# Nanobody design against an Asgard DUF2283 protein

The target is a DUF2283 domain-containing protein from the Asgard group, possibly a single domain of it.

Target sequence: MAKKLYLEYDENASQFREVSSNPDPGCIVAELDEQAEKLTLTVPHDKGMVTKRKAERLARGITRSGHLFNDGGRRGRGYTLEIQGEGGRMPDRLRSSPREVY

Starting nanobody: QVQLAETGGGLVQPGGARTLSCAASESILSFDVMGWYRQAPGKPRELVAEIDIDGYPDYGDSLKGRFTISRDNAANTVNLQMNNLAPEDTALYYCNAERYYGSYAIQYWGQGTQVTVSS

Predicted complex (target, then binder):
Amino acid sequence: MAKKLYLEYDENASQFREVSSNPDPGCIVAELDEQAEKLTLTVPHDKGMVTKRKAERLARGITRSGHLFNDGGRRGRGYTLEIQGEGGRMPDRLRSSPREVY
Amino acid sequence: QVQLAETGGGLVQPGGARTLSCAASESILSFDVMGWYRQAPGKPRELVAEIDIDGYPDYGDSLKGRFTISRDNAANTVNLQMNNLAPEDTALYYCNAERYYGSYAIQYWGQGTQVTVSS
Repeated sequence: MAKKLYLEYDENASQFREVSSNPDPGCIVAELDEQAEKLTLTVPHDKGMVTKRKAERLARGITRSGHLFNDGGRRGRGYTLEIQGEGGRMPDRLRSSPREVY
Repeated sequence: QVQLAETGGGLVQPGGARTLSCAASESILSFDVMGWYRQAPGKPRELVAEIDIDGYPDYGDSLKGRFTISRDNAANTVNLQMNNLAPEDTALYYCNAERYYGSYAIQYWGQGTQVTVSS
């Protein structure tokens, strides 16, 4: 069947960590599809712009350097990056005051 | 060896204002993200504000638009303007900086500066 692997972004550690299945909605997730050679990054809409950019940069790092999985295999190098949004507050790409304009 | 030094803490009355400053031992332009976190006693540390190398800011949900982060390249500081302070803002405020390495980042932390809002 599908050969999909999942990484969840740990905001406190600013890095992706391997997880056994697709995390619940509300998490920042990188899905690696080994057959398609594609990394799909899903960023919930309620994440701020800096958080989104951090996750995107690290996901792009995975497509360039790969990620070491718990089985010792490095995967993701050369994958195509696709970025998606998911539920929650829309990320504010409009500059907002230091404040809640939502 | 990266050192971050916070200044500007202290006692403030409710409704007051205060500016925190974070000086770095290296150029602030060498970090991909810098920001401020806070921790009140018995509570988890939470994001207050962060700003990336391109100047985009994010704020924690609890700020309600009262705080502004900015970068001063000439002074080599990242500053947090805090307005309309309330007792709930009493916390130890930490400067944070991040540098990216492929799929992860390394974080650097200051020792913190206390802000106390009298009730």

The site combines a helical face of the target, carrying V50, R53, K54, R57, L58 and I62, with a strand at S14 to F16. The nanobody starts with CDR1 and CDR2 against the helical face and CDR3 touching both parts. Residues are numbered sequentially along each chain, not by an antibody scheme.

All structures and binding effects here are computed, not measured. Each trial mutates the parent, the best nanobody so far, and is compared with it.

## Trial 1: CDR2 and the CDR3 tip

With Y56->F, D58->I and G102->R, predicted affinity falls sharply, and the complex cannot be modelled with confidence. In the parent, Y56 rests on target R53, D58 hydrogen-bonds to the target's V50 backbone, and G102 grazes target R57, L58 and G61. An arginine there might crowd or repel R57, but the three effects cannot be separated.

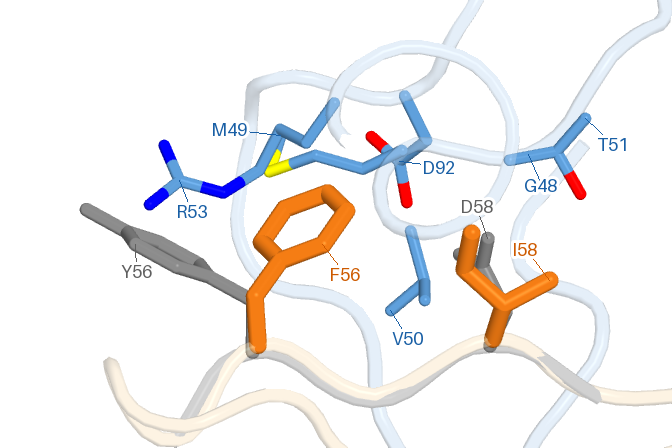
Y56->F and D58->I overlaid on the parent's pose near target M49, V50 and R53, with old side chains gray, new ones orange and target residues blue. Each close-up shows one of several predicted models, with close polar atoms joined by dashes; the text goes by what most predictions agree on, which may be fewer bonds.

## Trial 2: Position 98

E98->P is predicted to be harmful, leaving no reliable pose. This CDR3 glutamate links both parts of the site, hydrogen-bonding to target S14 and forming a salt bridge with target K54. Proline can do neither and may also distort the loop.

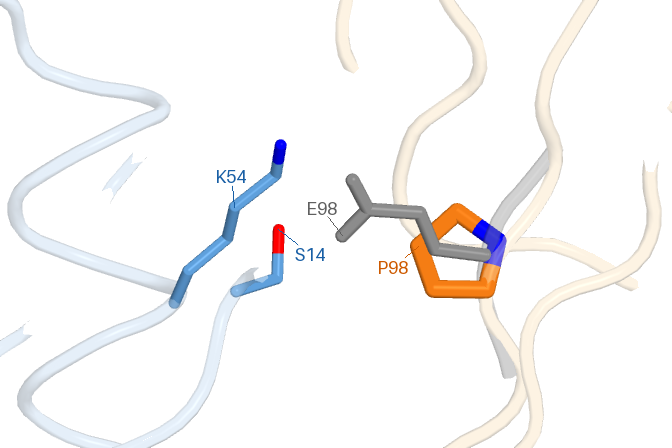
E98->P with target S14 and K54.

## Trial 3: Position 100

Predicted binding is improved by Y100->D, which is carried forward. The CDR3 tyrosine lies against target K54 and R57, whereas aspartate forms a salt bridge with R57 and packs on target L58. An acid plausibly suits this basic patch better than a ring. The pose shifts, costing the nanobody its D32 salt bridge and its A105 backbone bond.

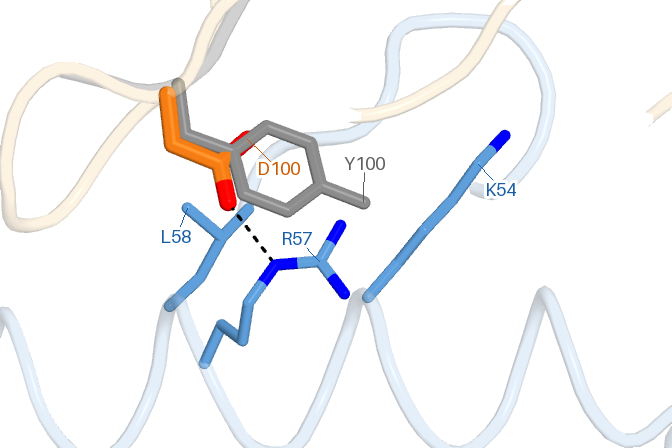
Y100->D with target K54, R57 and L58.

## Trial 4: Position 56

Y56->H is computed to be strongly unfavorable, and the nanobody's placement becomes uncertain. The parent's tyrosine covers target M49 and R53. A smaller, more polar ring probably makes a poorer surface for the methionine and arginine.

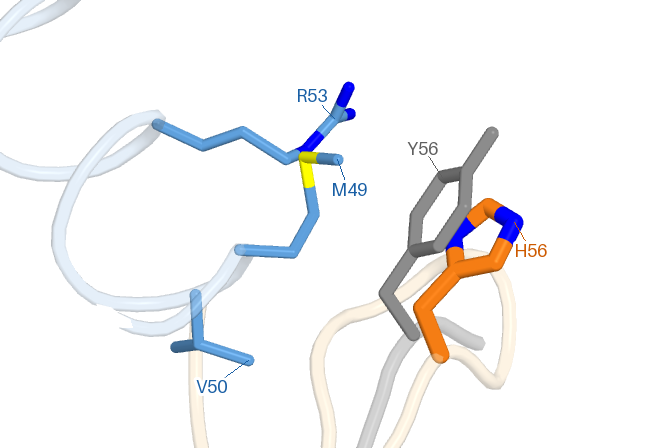
Y56->H overlaid on the parent's pose near target M49, V50 and R53.

## Trial 5: All three loops

Predicted affinity is far lower with V33->P, Y56->E, D58->H and A105->Y, and no dependable complex emerges. The set replaces V33, which packs on target V50 and K54, along with the Y56 ring and the aspartate that bonds to the target's M49 and V50 backbone. It also adds bulk near target S14 and L58. Any of these could be responsible.

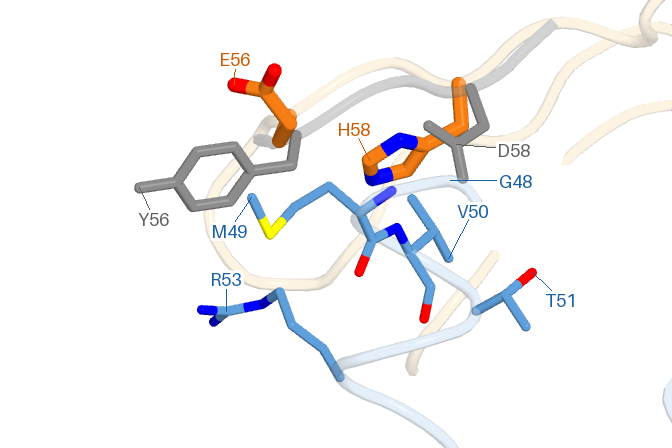
D58->H and Y56->E overlaid on the parent's pose near target M49, V50 and R53.

## Trial 6: Position 58

D58->I alone leaves predicted binding essentially unchanged, so the parent stays. In a shifted pose, hydrogen bonds to the target backbone give way to packing on target M49, V50 and R53, apparently an even trade. This hints that the loss in trial 1 involved its other mutations.

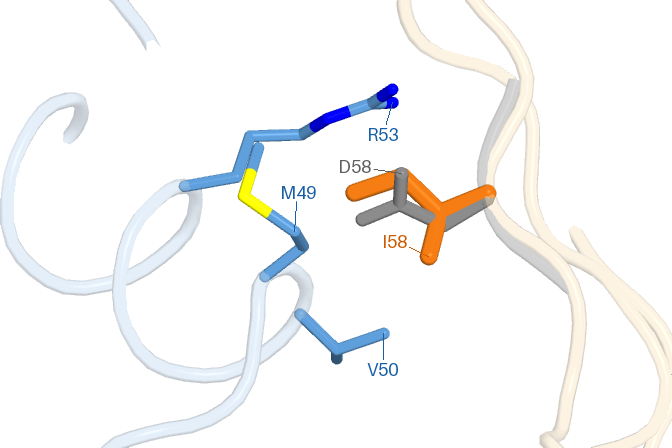
D58->I near target M49, V50 and R53, with the parent overlaid on the new pose.

## Trial 7: CDR1 and position 104

Together, D32->G, V33->A and Y104->S are predicted to be helpful, and they make the new parent. Position 32 remains marginal, A33 gives up most of valine's packing, and S104 meets target Q15 where tyrosine only brushed target L58. The nanobody shifts, and its S103 gains a hydrogen bond to target H67. Smaller side chains may let CDR3 settle better, though none is tested alone.

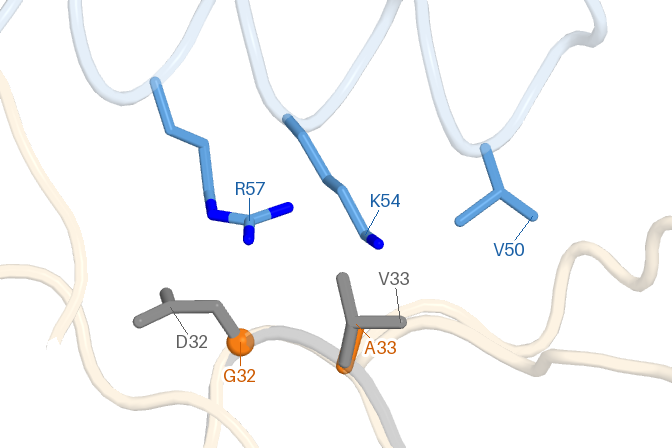
V33->A and D32->G near target V50, K54 and R57, with the parent overlaid on the new pose.

## Trial 8: Positions 52, 58 and 105

The combination D52->E, D58->I and A105->L greatly reduces predicted binding. The new contacts look attractive: E52 reaches target R57 as well as R53, I58 packs on target M49 and V50, and L105 on target S14, K54 and L58. The nanobody's E50 does lose its salt bridge to target K54 as the pose moves, but the contacts do not explain so large a drop.

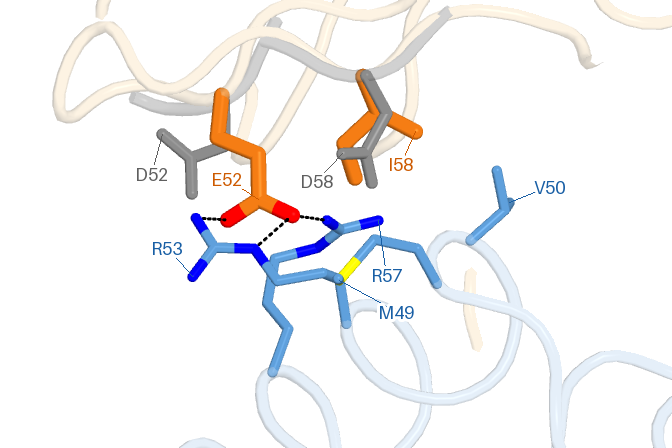
D58->I and D52->E near target M49, V50, R53 and R57, with the parent overlaid on the new pose.

## Trial 9: Positions 52, 56 and 105

Predicted affinity falls steeply with D52->E, Y56->L and A105->I, and the binding mode is unresolved. The parent's D52 pairs with target R53, Y56 packs on target M49, R53 and L94, and A105 bonds to the target's S14 backbone. Losing the ring is a plausible cause, given trial 4, but is not isolated.

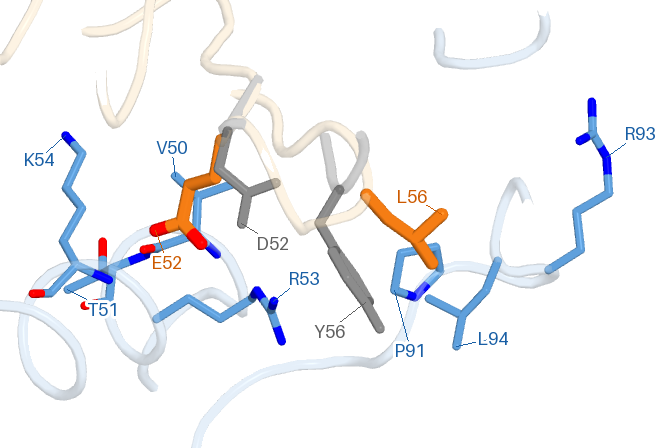
Y56->L and D52->E overlaid on the parent's pose near target V50, R53 and L94.

## Trial 10: Positions 33, 50, 54 and 103

A33->F, E50->G, D54->N and S103->I are jointly predicted to be very harmful, giving no trustworthy pose. The nanobody loses the acids that pair with target K54 and R53, and the hydroxyl beside target H67, while gaining a bulky ring in CDR1. The blame cannot be divided.

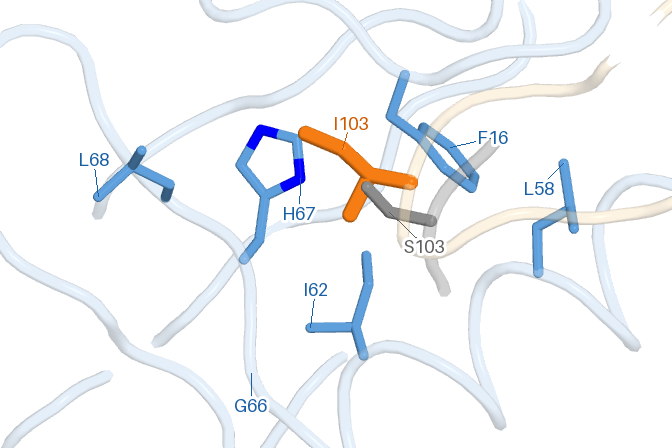
S103->I overlaid on the parent's pose near target F16, I62 and H67.

## Trial 11: Three CDR3 positions

With E98->Y, D100->G and S104->Q, predicted affinity is much lower, and the model cannot place the nanobody reliably. Both CDR3 salt bridges, to target K54 and R57, lose their acids, and the serine against target Q15 is enlarged. Lost charge pairing would fit trials 2 and 3.

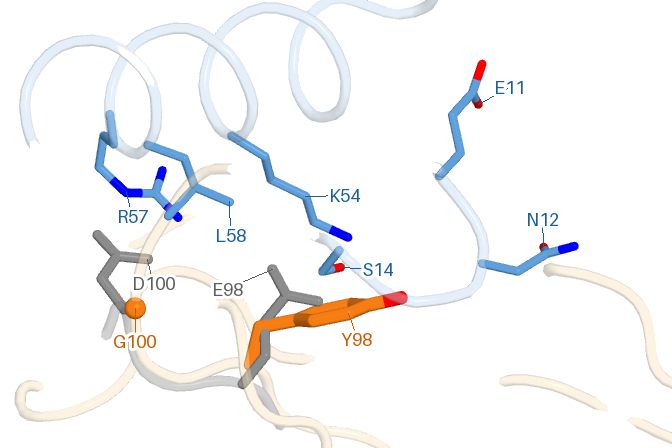
E98->Y and D100->G overlaid on the parent's pose near target S14, K54, R57 and L58.

## Trial 12: Positions 32, 58 and 105

Predicted affinity rises with G32->D, D58->I and A105->L, and all three are kept. The restored D32 only grazes target R57. I58 packs on target M49, V50 and R53, while L105 keeps the backbone bond to target S14 and adds packing on target K54 and L58. The pose shifts, and the nanobody's E50 switches from target K54 to R53.

The added nonpolar contact may help. However, trial 8 has the same I58 and L105 and differs only at 32 and 52, so the surrounding residues evidently matter.

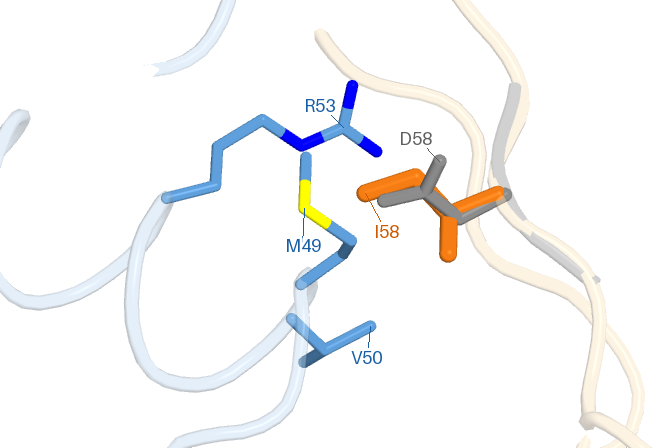
D58->I near target M49, V50 and R53, with the parent overlaid on the new pose.

## Trial 13: Positions 56, 58, 104 and 105

The set Y56->F, I58->T, S104->Y and L105->A is computed to be highly unfavorable. F56 packs on target R53 but loses a backbone hydrogen bond to it, T58 no longer reaches that arginine, and Y104 still meets target Q15. A105 keeps its backbone bond but sheds leucine's packing. Thinner nonpolar contact is a likely contributor.

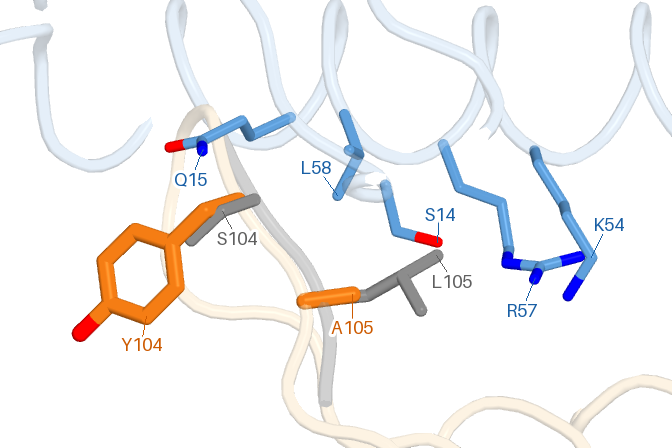
L105->A and S104->Y with target S14, Q15, K54 and L58.

## Trial 14: Position 57 and CDR3

Predicted binding is heavily reduced by P57->I, D100->Y, S104->Y and L105->A, with no credible pose. The parent's P57 scarcely contacts the target. The other three restore starting residues, removing the acid paired with target R57 and the leucine against target L58, so they seem the likelier cause.

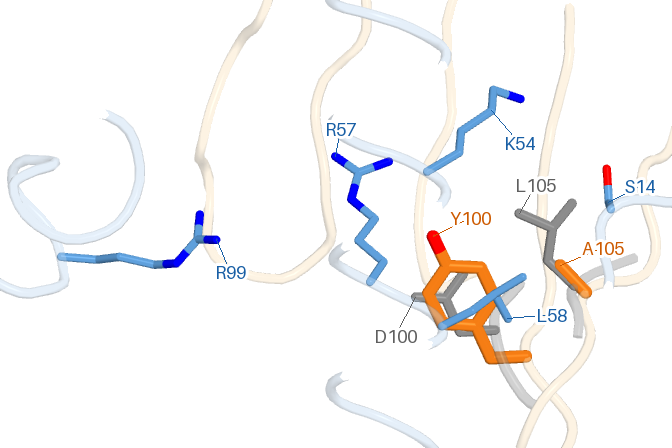
L105->A and D100->Y with target S14, K54, R57 and L58.

## Trial 15: CDR2 and position 106

E50->T, D52->E, P57->I and I106->V are together computed to be favorable, and this variant becomes the parent. T50 gives up a salt bridge to target R53, while the longer E52 pairs with both R53 and R57. In the shifted pose, the nanobody's D54 also pairs with R53. I57 only skims the target's tail, and position 106 makes no lasting contact.

In trials 8 and 9, E52 accompanies E50. Removing that neighboring acid may relieve repulsion, although no variant tests this alone.

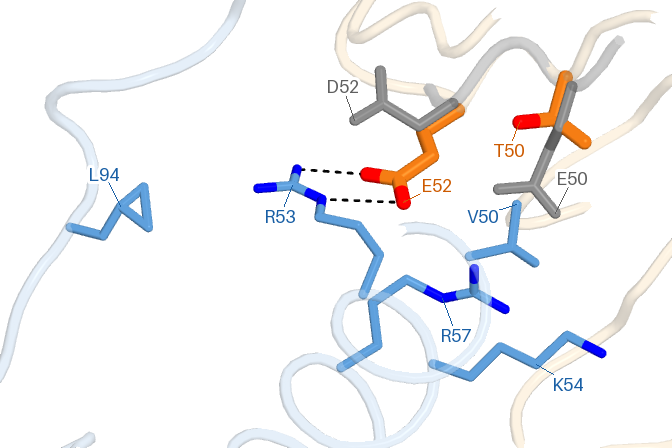
D52->E and E50->T with target V50, R53, K54 and R57.

## Trial 16: Positions 56, 100, 105 and 107

Y56->F, D100->F, L105->A and Q107->K bring a large fall in predicted affinity. F56 loses contact with target P98, and A105 loses leucine's packing. F100 lies against the helix but cannot form a salt bridge with target R57. K107 hydrogen-bonds to target S14, yet puts positive charge near target K54. Poorer charge matching and packing probably both contribute.

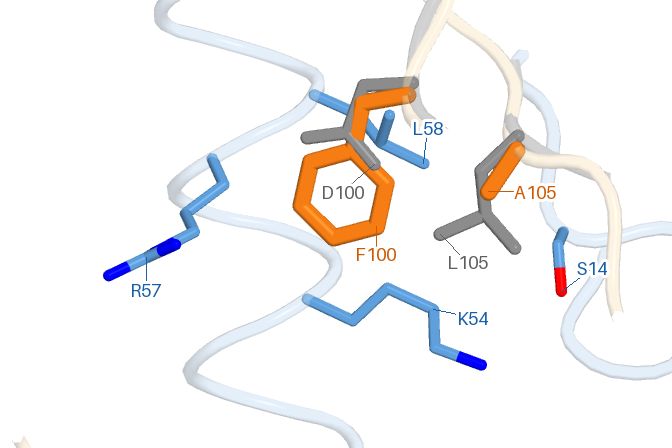
L105->A and D100->F with target S14, K54, R57 and L58.

## Trial 17: Positions 57, 58 and 105

I57->K, I58->W and L105->F are predicted to be severely harmful, and the pose is left in doubt. Large rings replace the aliphatic side chains against target M49 and V50 and between target S14 and L58. They may not fit, though the lysine near target R99 could also matter.

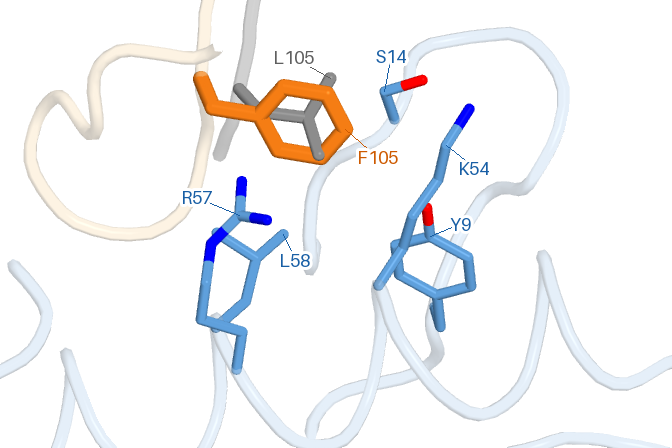
L105->F with target Y9, S14, K54 and L58.

## Trial 18: Position 103

Predicted affinity is lower with S103->M. Methionine keeps the backbone bond to target F16 and adds packing on target L7, F16 and R17, but loses serine's hydrogen bond to target H67. The small polar side chain appears to be worth more than the extra contact.

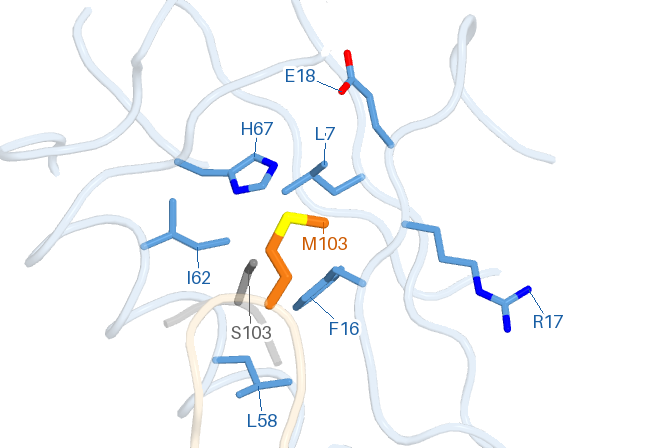
S103->M with target L7, F16, R17, I62 and H67.

## The resulting design

The best design comes from trial 15, with a confidently modelled interface and predicted binding far better than at the start. It carries V33->A, E50->T, D52->E, P57->I, D58->I, Y100->D, Y104->S, A105->L and I106->V.

Final nanobody: QVQLAETGGGLVQPGGARTLSCAASESILSFDAMGWYRQAPGKPRELVATIEIDGYIIYGDSLKGRFTISRDNAANTVNLQMNNLAPEDTALYYCNAERDYGSSLVQYWGQGTQVTVSS

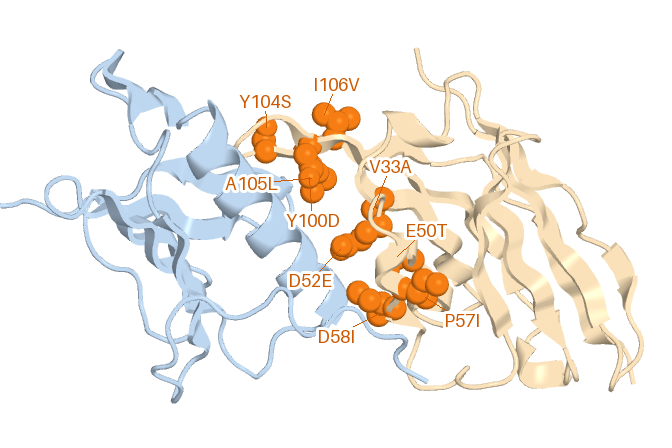
The final complex, with the target pale blue, the nanobody pale orange and side chains that differ from the start as orange spheres.

## What this target wants

The predictions favor acids facing the target's basic helix: E52 and D54 for target R53, E98 for target K54 and R57, and D100 for R57. Single mutations support only E98 and D100 among these.

Around those charges, they favor Y56 against target R53 and medium aliphatic side chains: L47 and I58 at target V50, and L105 against target K54 and L58. Aspartate does about as well as isoleucine at 58 when compared directly. Along the target's strand, CDR3 bonds backbone to backbone with S14 and F16, with nanobody S103 hydrogen-bonding to target H67 and S104 resting on target Q15.

The predictions argue against proline at 98, histidine at 56, methionine at 103 and tyrosine at 100. Evidence from combined mutations also cautions against added positive charge, large rings at 58 or 105, and E50 alongside E52.